# Designing a Minibinder against GrpE

An arginine on a strand of the nucleotide exchange factor GrpE offered its hydrogen bonds to a stretch of binder backbone. Around it lay a lysine-rich site built from strands, loops and helices. The GrpE came from an unclassified Cohnella, and the sequence may represent one domain. The binder was a 74-residue minibinder. All structures and changes in binding were computed, not measured.

Target sequence: MTETTNDYPQFRNDFLAALAERLANEHDLSAFADNLVAAYVKPPSERYDDDFFFDIIKPAVISLIRFKDDTAKELRYLQAFVAEKNCSSEGTAYAEEILEGVLQSMDDILASYDVQPYRCENNRFDARRQHVVKKLVTDNPEQVKTVAASLSDGYERRGMVVSKERVVAYSANSPMKEEA

Starting binder: MSERERRLLERIAEAQGISVEELEEEIDTALEFAEDYDPEEAERIGDSLSDDELVDFYLYGDPDAVVRYLRARR

Predicted starting complex, target first:
Amino acid sequence: MTETTNDYPQFRNDFLAALAERLANEHDLSAFADNLVAAYVKPPSERYDDDFFFDIIKPAVISLIRFKDDTAKELRYLQAFVAEKNCSSEGTAYAEEILEGVLQSMDDILASYDVQPYRCENNRFDARRQHVVKKLVTDNPEQVKTVAASLSDGYERRGMVVSKERVVAYSANSPMKEEA
Amino acid sequence: MSERERRLLERIAEAQGISVEELEEEIDTALEFAEDYDPEEAERIGDSLSDDELVDFYLYGDPDAVVRYLRARR
């Protein structure tokens, strides 16, 4: 009755049965799985994967970066308190270990999304990777549009910026004729 | 200025411990160094996010995306 028409439930059952038989007889299941993925699952294009990350995952990653920064501040506060009060103990050491473990877990989660920190290693300004929070006026034309200080890490995924590095940059005291 | 823009500016300024006037100067500075952008895309992205998300993006994400959104609406 159903075998002679384009009956999706029957076709699906026949397909699943054929697939199960192949898996049972395949000697190299890794190669078979790779071929199946290539044939039936469109590999994520870099553009498609980036659209999904940008629209769906990136806001959660930003929240995680915020949480990491807040937790790191609590660790620094604890360490400063312990040093200032000279109150090192098993309790304060345990608290530091917990916070360090949480920070490591956050780094691991970020890394699982291929998110890595970056910070400039020279004074060259790159508008795609750096956000200028404040400018300093300079009379030295060689400094114009260069980084004076780095205030925070940037974060990137597969070469794409997720969170820009915050910097201070030099600006001309008067309009420069040449745009950098 | 829209009511949303004013709320965002006030929240971001408070979070940074500066006045709204100082924040507007920061935004203008950021525009001086920012790349060119598509205003329609900037508006679409900003409209798709909550106020909380936009504040977090400014503080911890890509502040220039929020800067572009705020200036695209003017």

That arginine, the target's R166, bonded to the backbone of binder residues Y58, L59 and G61. Nearby, the binder's D56 paired with target R66, and its D62 and D64 with target K164. On binder helix 2, F33 lay among target F125, V132, K135, K145, A169 and S171, while E32 formed a salt bridge with K135.

Each round altered the working design, the best binder so far. Replacements always refer to the binder.

## 1. F57P

F57, in helix 4, rested against target I62. With proline there, the design was predicted to bind worse.

P57 made no lasting target contact and the binder shifted, losing the backbone bond between its G61 and target K164, as well as Y60's contact with target R66. Proline lacks the amide hydrogen that a helix uses, so it probably distorted the segment leading into these contacts.

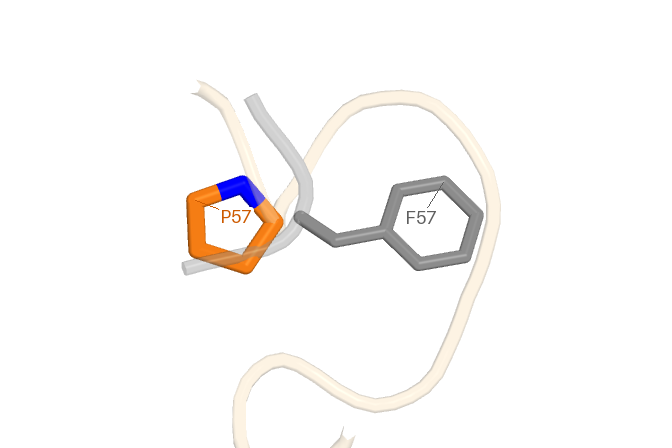
F57P, with the old binder laid onto the new pose and no target residue near enough to draw; close-ups show old side chains in gray, new ones in orange and target residues in blue. In every panel, a dashed line is a polar contact in that particular model; the discussion ignores those that don't recur across predictions.

## 2. D64E

D64, in helix 5, made a hydrogen bond to target H131 and a salt bridge with target K164. The glutamate variant was a poorer predicted binder.

It adopted a different pose, in which E64 only grazed target A127. The charge was unchanged, so the longer side chain may have placed its carboxylate poorly for the old partners.

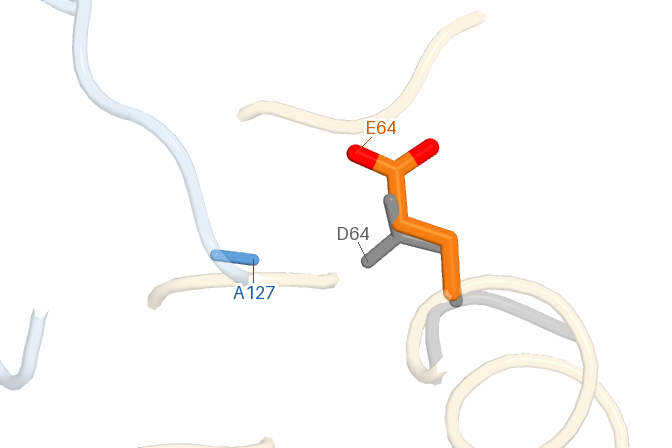
D64E and target A127, with the old binder laid onto the new pose.

## 3. I45V

I45, in helix 3, had no regular contact with the target. Shortening it to valine gave a design predicted to bind better, and this became the working design.

V45 made no regular contact either, so the interface did not explain the gain. A change in the binder's internal packing was one possibility.

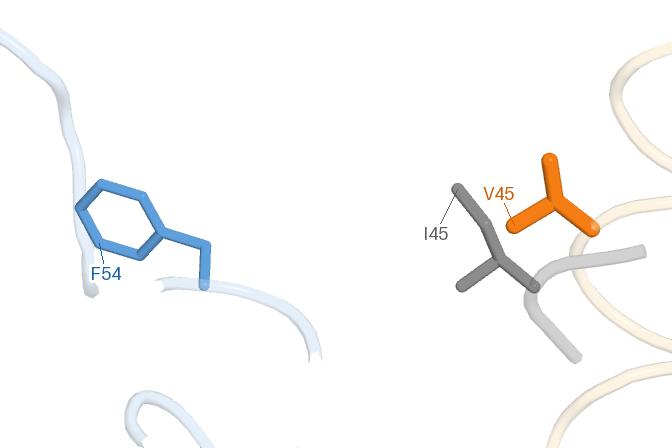
I45V, shown with the target's F54.

## 4. L23M

L23, in helix 2, also lacked a lasting target contact. The methionine variant was predicted to bind far worse.

M23 gained no partner, but the pose moved and binder D56, F57 and Y58 lost their holds on target R66, I62 and R166, respectively. The branched leucine may have braced the fold in a way that flexible methionine could not.

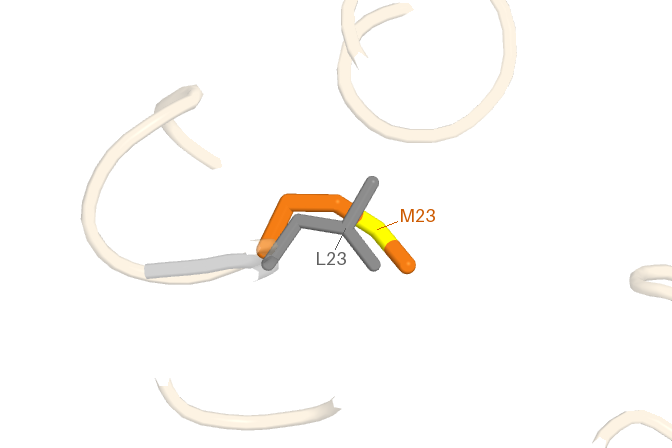
L23M, with the old binder laid onto the new pose and no target residue within drawing range.

## 5. L59F

L59, in helix 4, hydrogen-bonded to target R166 through its backbone. Phenylalanine made the design a poorer predicted binder.

F59 merely brushed R166. An unfavorable approach between binder R68 and target K164, both positive, also disappeared, yet did not compensate. A backbone bond depends on how the chain lies, and the ring probably disturbed that placement.

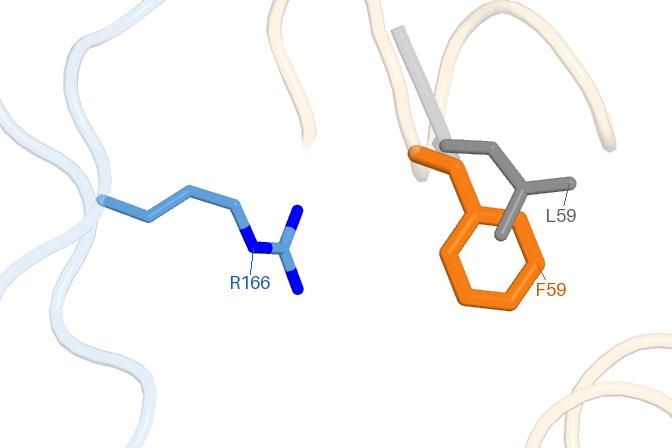
L59F beside target R166.

## 6. F33I, E35Q, L59Q and P63S

F33 occupied its broad target patch, now including Y170, and loop residue E35 lay against target A127 and R128. L59 bonded to target R166, while P63, in helix 5, touched target H131 and R166. Together, the replacements were predicted to bind worse.

In a shifted pose, I33 kept part of the patch but lost target F125, K135 and Y170. Q35 and Q59 made only glancing contacts, and S63 bonded to the backbone of target A127. Binder E26 gained a salt bridge with target R166, but D56 lost its own with target R66. The smaller residue at 33 plausibly contributed, although no replacement could be blamed alone.

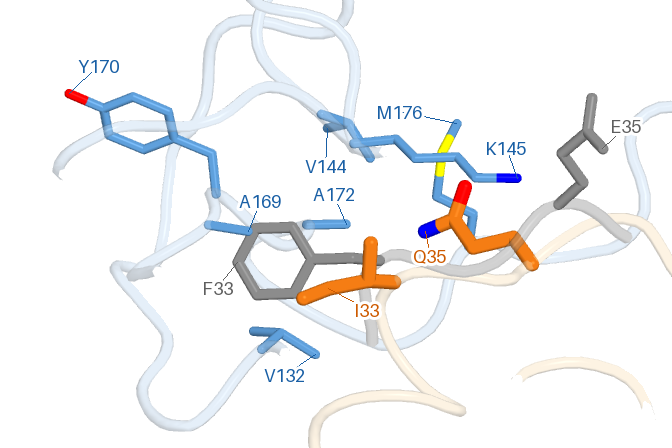
F33I and E35Q with target V132, V144, K145, A169, Y170, A172 and M176, the old binder laid onto the new pose.

## 7. P63M

P63 sat against target H131 and R166 at the start of helix 5. With methionine, the design was a far poorer predicted binder.

M63 kept those partners and even reached target V133. However, binder G61 lost its backbone bond to target K164, D62 stopped resting against that lysine, and F33 lost target K135. Proline's rigid ring probably held the preceding loop in shape, which mattered more than extra reach.

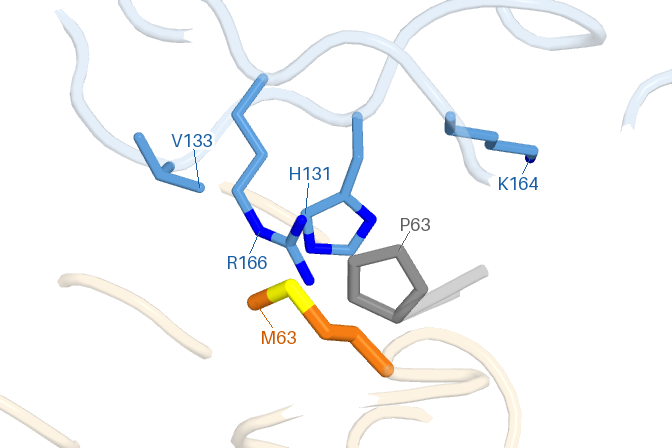
P63M among target H131, V133, K164 and R166.

## 8. A30L, E32Y, Y60N and G61W

A30, in helix 2, lightly touched target H131 and V132, and E32 bonded to target K135, K145 and S171. Y60 met target R66, D69 and S163, while the backbone of G61 bonded to target K164 and R166. The combined variant was predicted to bind far worse.

It could not be placed reliably on the target, so its contacts were unknown. Removing a salt bridge and putting tryptophan in a closely engaged glycine position were both plausible causes.

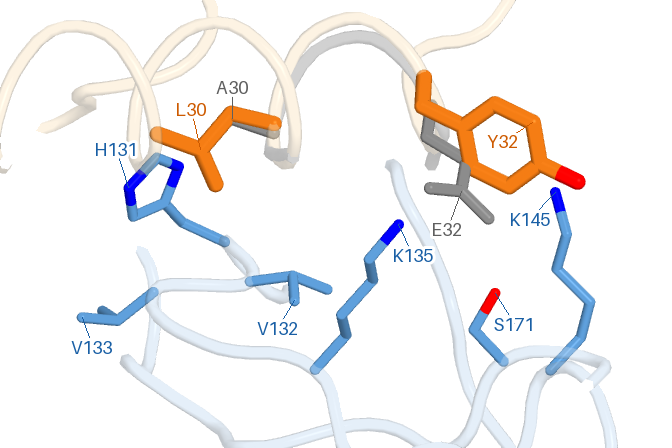
E32Y and A30L with target H131, V132, V133, K135, K145 and S171, the variant laid onto the earlier design's pose.

## 9. Y60F

Y60, in helix 4, lay along target R66 and D69 and made a backbone hydrogen bond with target S163. Removing its hydroxyl gave a poorer predicted binder.

F60 leaned on target I62 and R66 instead. The neighboring D56, F57 and Y58 lost their contacts with target R66, I62 and R166. The hydroxyl may have suited the charged surroundings and kept the ring, and thus the helix, in position.

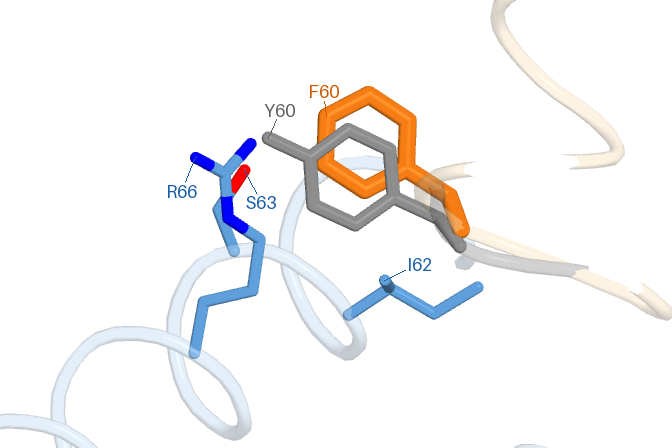
Y60F with target I62, S63 and R66, the old binder laid onto the new pose.

## 10. G46V

G46, in helix 3, had no persistent target contact. The valine variant was predicted to bind better and was carried forward.

V46 gained no target partner, but contacts changed elsewhere. Binder D62 traded its salt bridge with target K164 for a backbone bond with target V162. P63 exchanged target R166 for K164, and D64 released target H131. Replacing a flexible glycine may have steadied the helix or filled space within the binder.

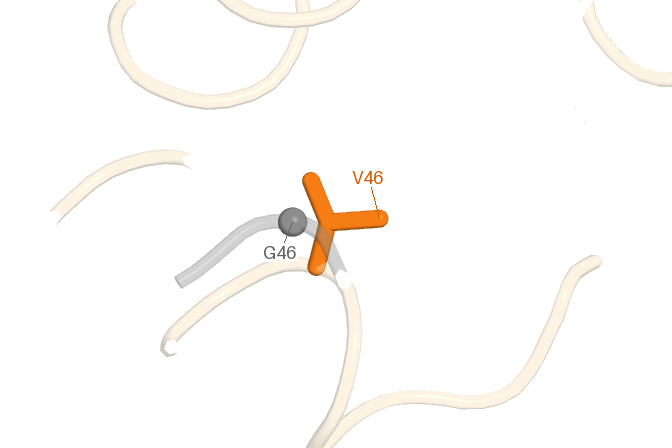
G46V, with no target residue close enough to draw.

## 11. Y58E, Y60H, D62G and P63Y

Y58 bonded through its backbone to target R166, and Y60 engaged target R66, D69 and S163. Loop residue D62 met target V162 and K164, while P63 touched target H131 and K164. Replacing all four produced a far poorer predicted binder.

No trustworthy pose emerged. Adding glycine while removing proline could have loosened the loop, consistent with round 7, but the individual effects were inseparable.

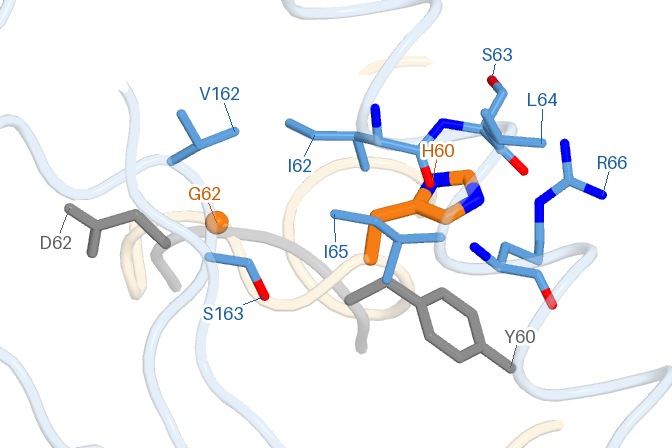
Y60H and D62G with target I62, S63, L64, I65, R66, V162 and S163, the variant laid onto the earlier design's pose.

## 12. E26Q, E35L, Y58F and L59F

E26, in helix 2, rested on target V133, and E35 on target A127. Y58 and L59 both offered backbone to target R166. This combination was predicted to bind far worse.

The binder moved, leaving Q26, L35 and F58 without lasting contacts and F59 just skimming target K164. Binder G61 also lost its bond to target R166. L59F had been unfavorable alone and probably contributed, though the other replacements may have added to the damage.

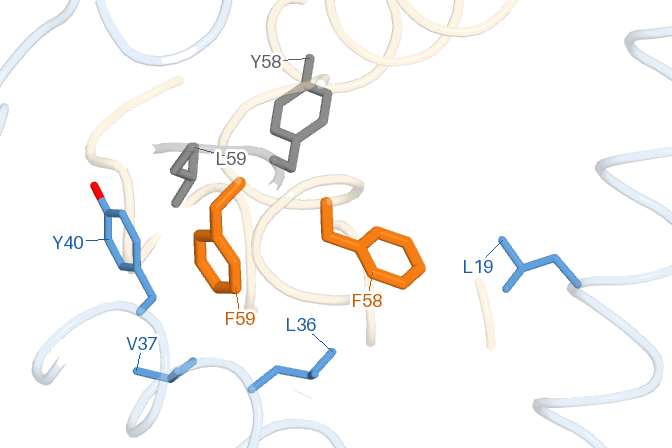
L59F and Y58F with target L19, L36, V37 and Y40, the old binder laid onto the new pose.

## 13. E41T, R44K, D56T and D62E

E41 and R44, in helix 3, had no regular target partners. D56, in helix 4, formed the salt bridge with target R66, and D62 engaged target V162 and K164. The result was a far poorer predicted binder.

Its position on the target was too uncertain to interpret. Neutral threonine could not reproduce the charge pairing with R66, making D56T a reasonable but unproven suspect.

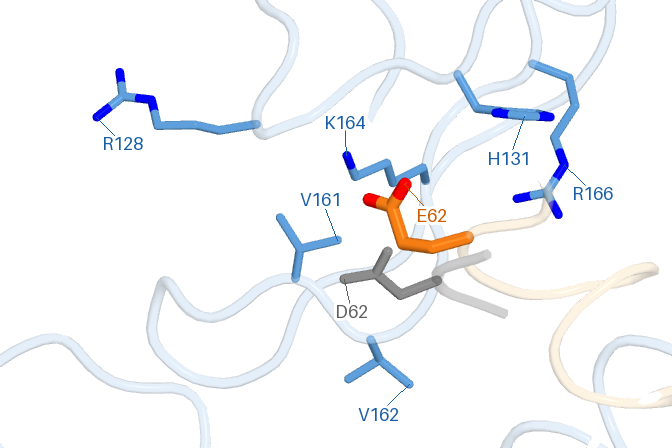
D62E with target R128, H131, V161, V162, K164 and R166, the variant laid onto the earlier design's pose.

## 14. D64Q

D64 still formed its salt bridge with target K164. With glutamine, the design was predicted to bind about as well, and the working design kept aspartate.

Q64 hydrogen-bonded to K164, while binder D62 recovered its salt bridge with that lysine, perhaps compensating for the lost charge. D62 gave up its bond to target V162, and P63 its contact with K164. Glutamine is about as long as glutamate, so length alone seemed not to explain round 2, although the working design had changed since then.

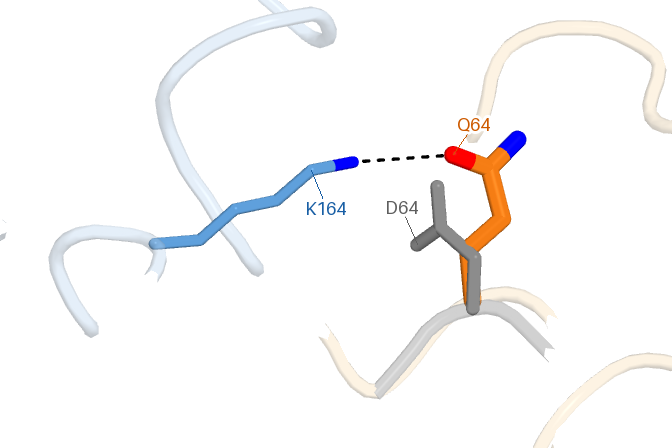
D64Q beside target K164.

## 15. P39L, V45I, F57K and A72G

P39 and V45, in helix 3, and A72, in a loop, had no lasting target contacts. F57 rested against target I62. The variant was a better predicted binder and became the working design.

K57 only lightly touched target I62 and R166, and the other new residues gained no partners. Elsewhere, binder E35 acquired a salt bridge with target R128, and E53 settled against target P59. An indirect adjustment of the fold seemed likely, but no single replacement could be credited. Evidently neither a ring at 57 nor the valine from round 3 was required in this combination.

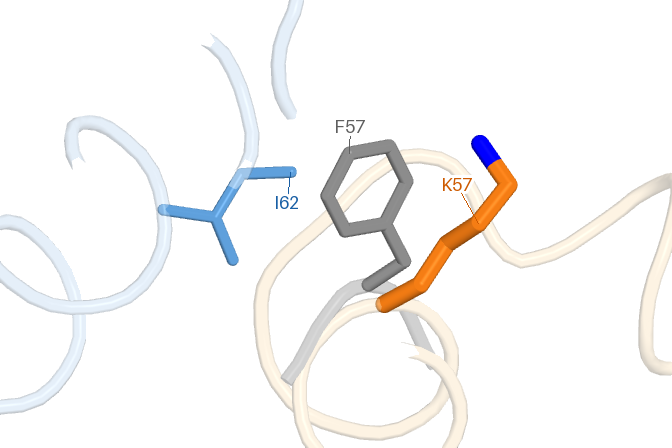
F57K beside target I62.

## The resulting design

Round 15 gave the best design overall, predicted to bind far better than the start and with a confidently modelled interface. It carried P39L, G46V, F57K and A72G, with position 45 back at isoleucine.

Final binder: MSERERRLLERIAEAQGISVEELEEEIDTALEFAEDYDLEEAERIVDSLSDDELVDKYLYGDPDAVVRYLRGRR

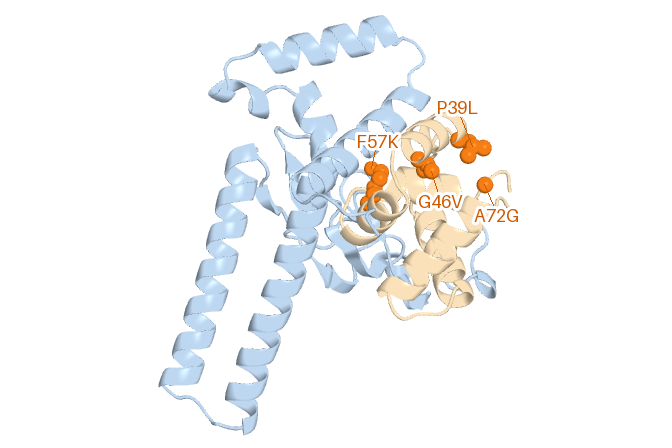
The whole final complex, with the target in pale blue, the binder in pale orange and side chains that differ from the start as orange spheres.

## What the target wants

The predictions favored designs that preserved two binder regions. In and just after helix 2, aromatic F33 covered the target patch around V132 and Y170, flanked by acidic E32 and E35 facing target K135 and R128. These residues were changed only in groups, so their individual importance remained inferred.

From position 56 to 64, the predictions favored a well-placed backbone against target V162, S163, K164 and R166. The preferred designs had aspartate at 56 for target R66, leucine at 59, tyrosine at 60 and rigid proline at 63, and retained Y58, G61 and D62. Position 64 accepted aspartate or glutamine facing target K164. Behind the interface, valine was favored over glycine at 46.

The predictions argued against proline at 57, phenylalanine at 59 or 60, methionine at 23 or 63, and glutamate at 64. Even conservative replacements were best avoided where they displaced the backbone that the target's arginine and lysine held.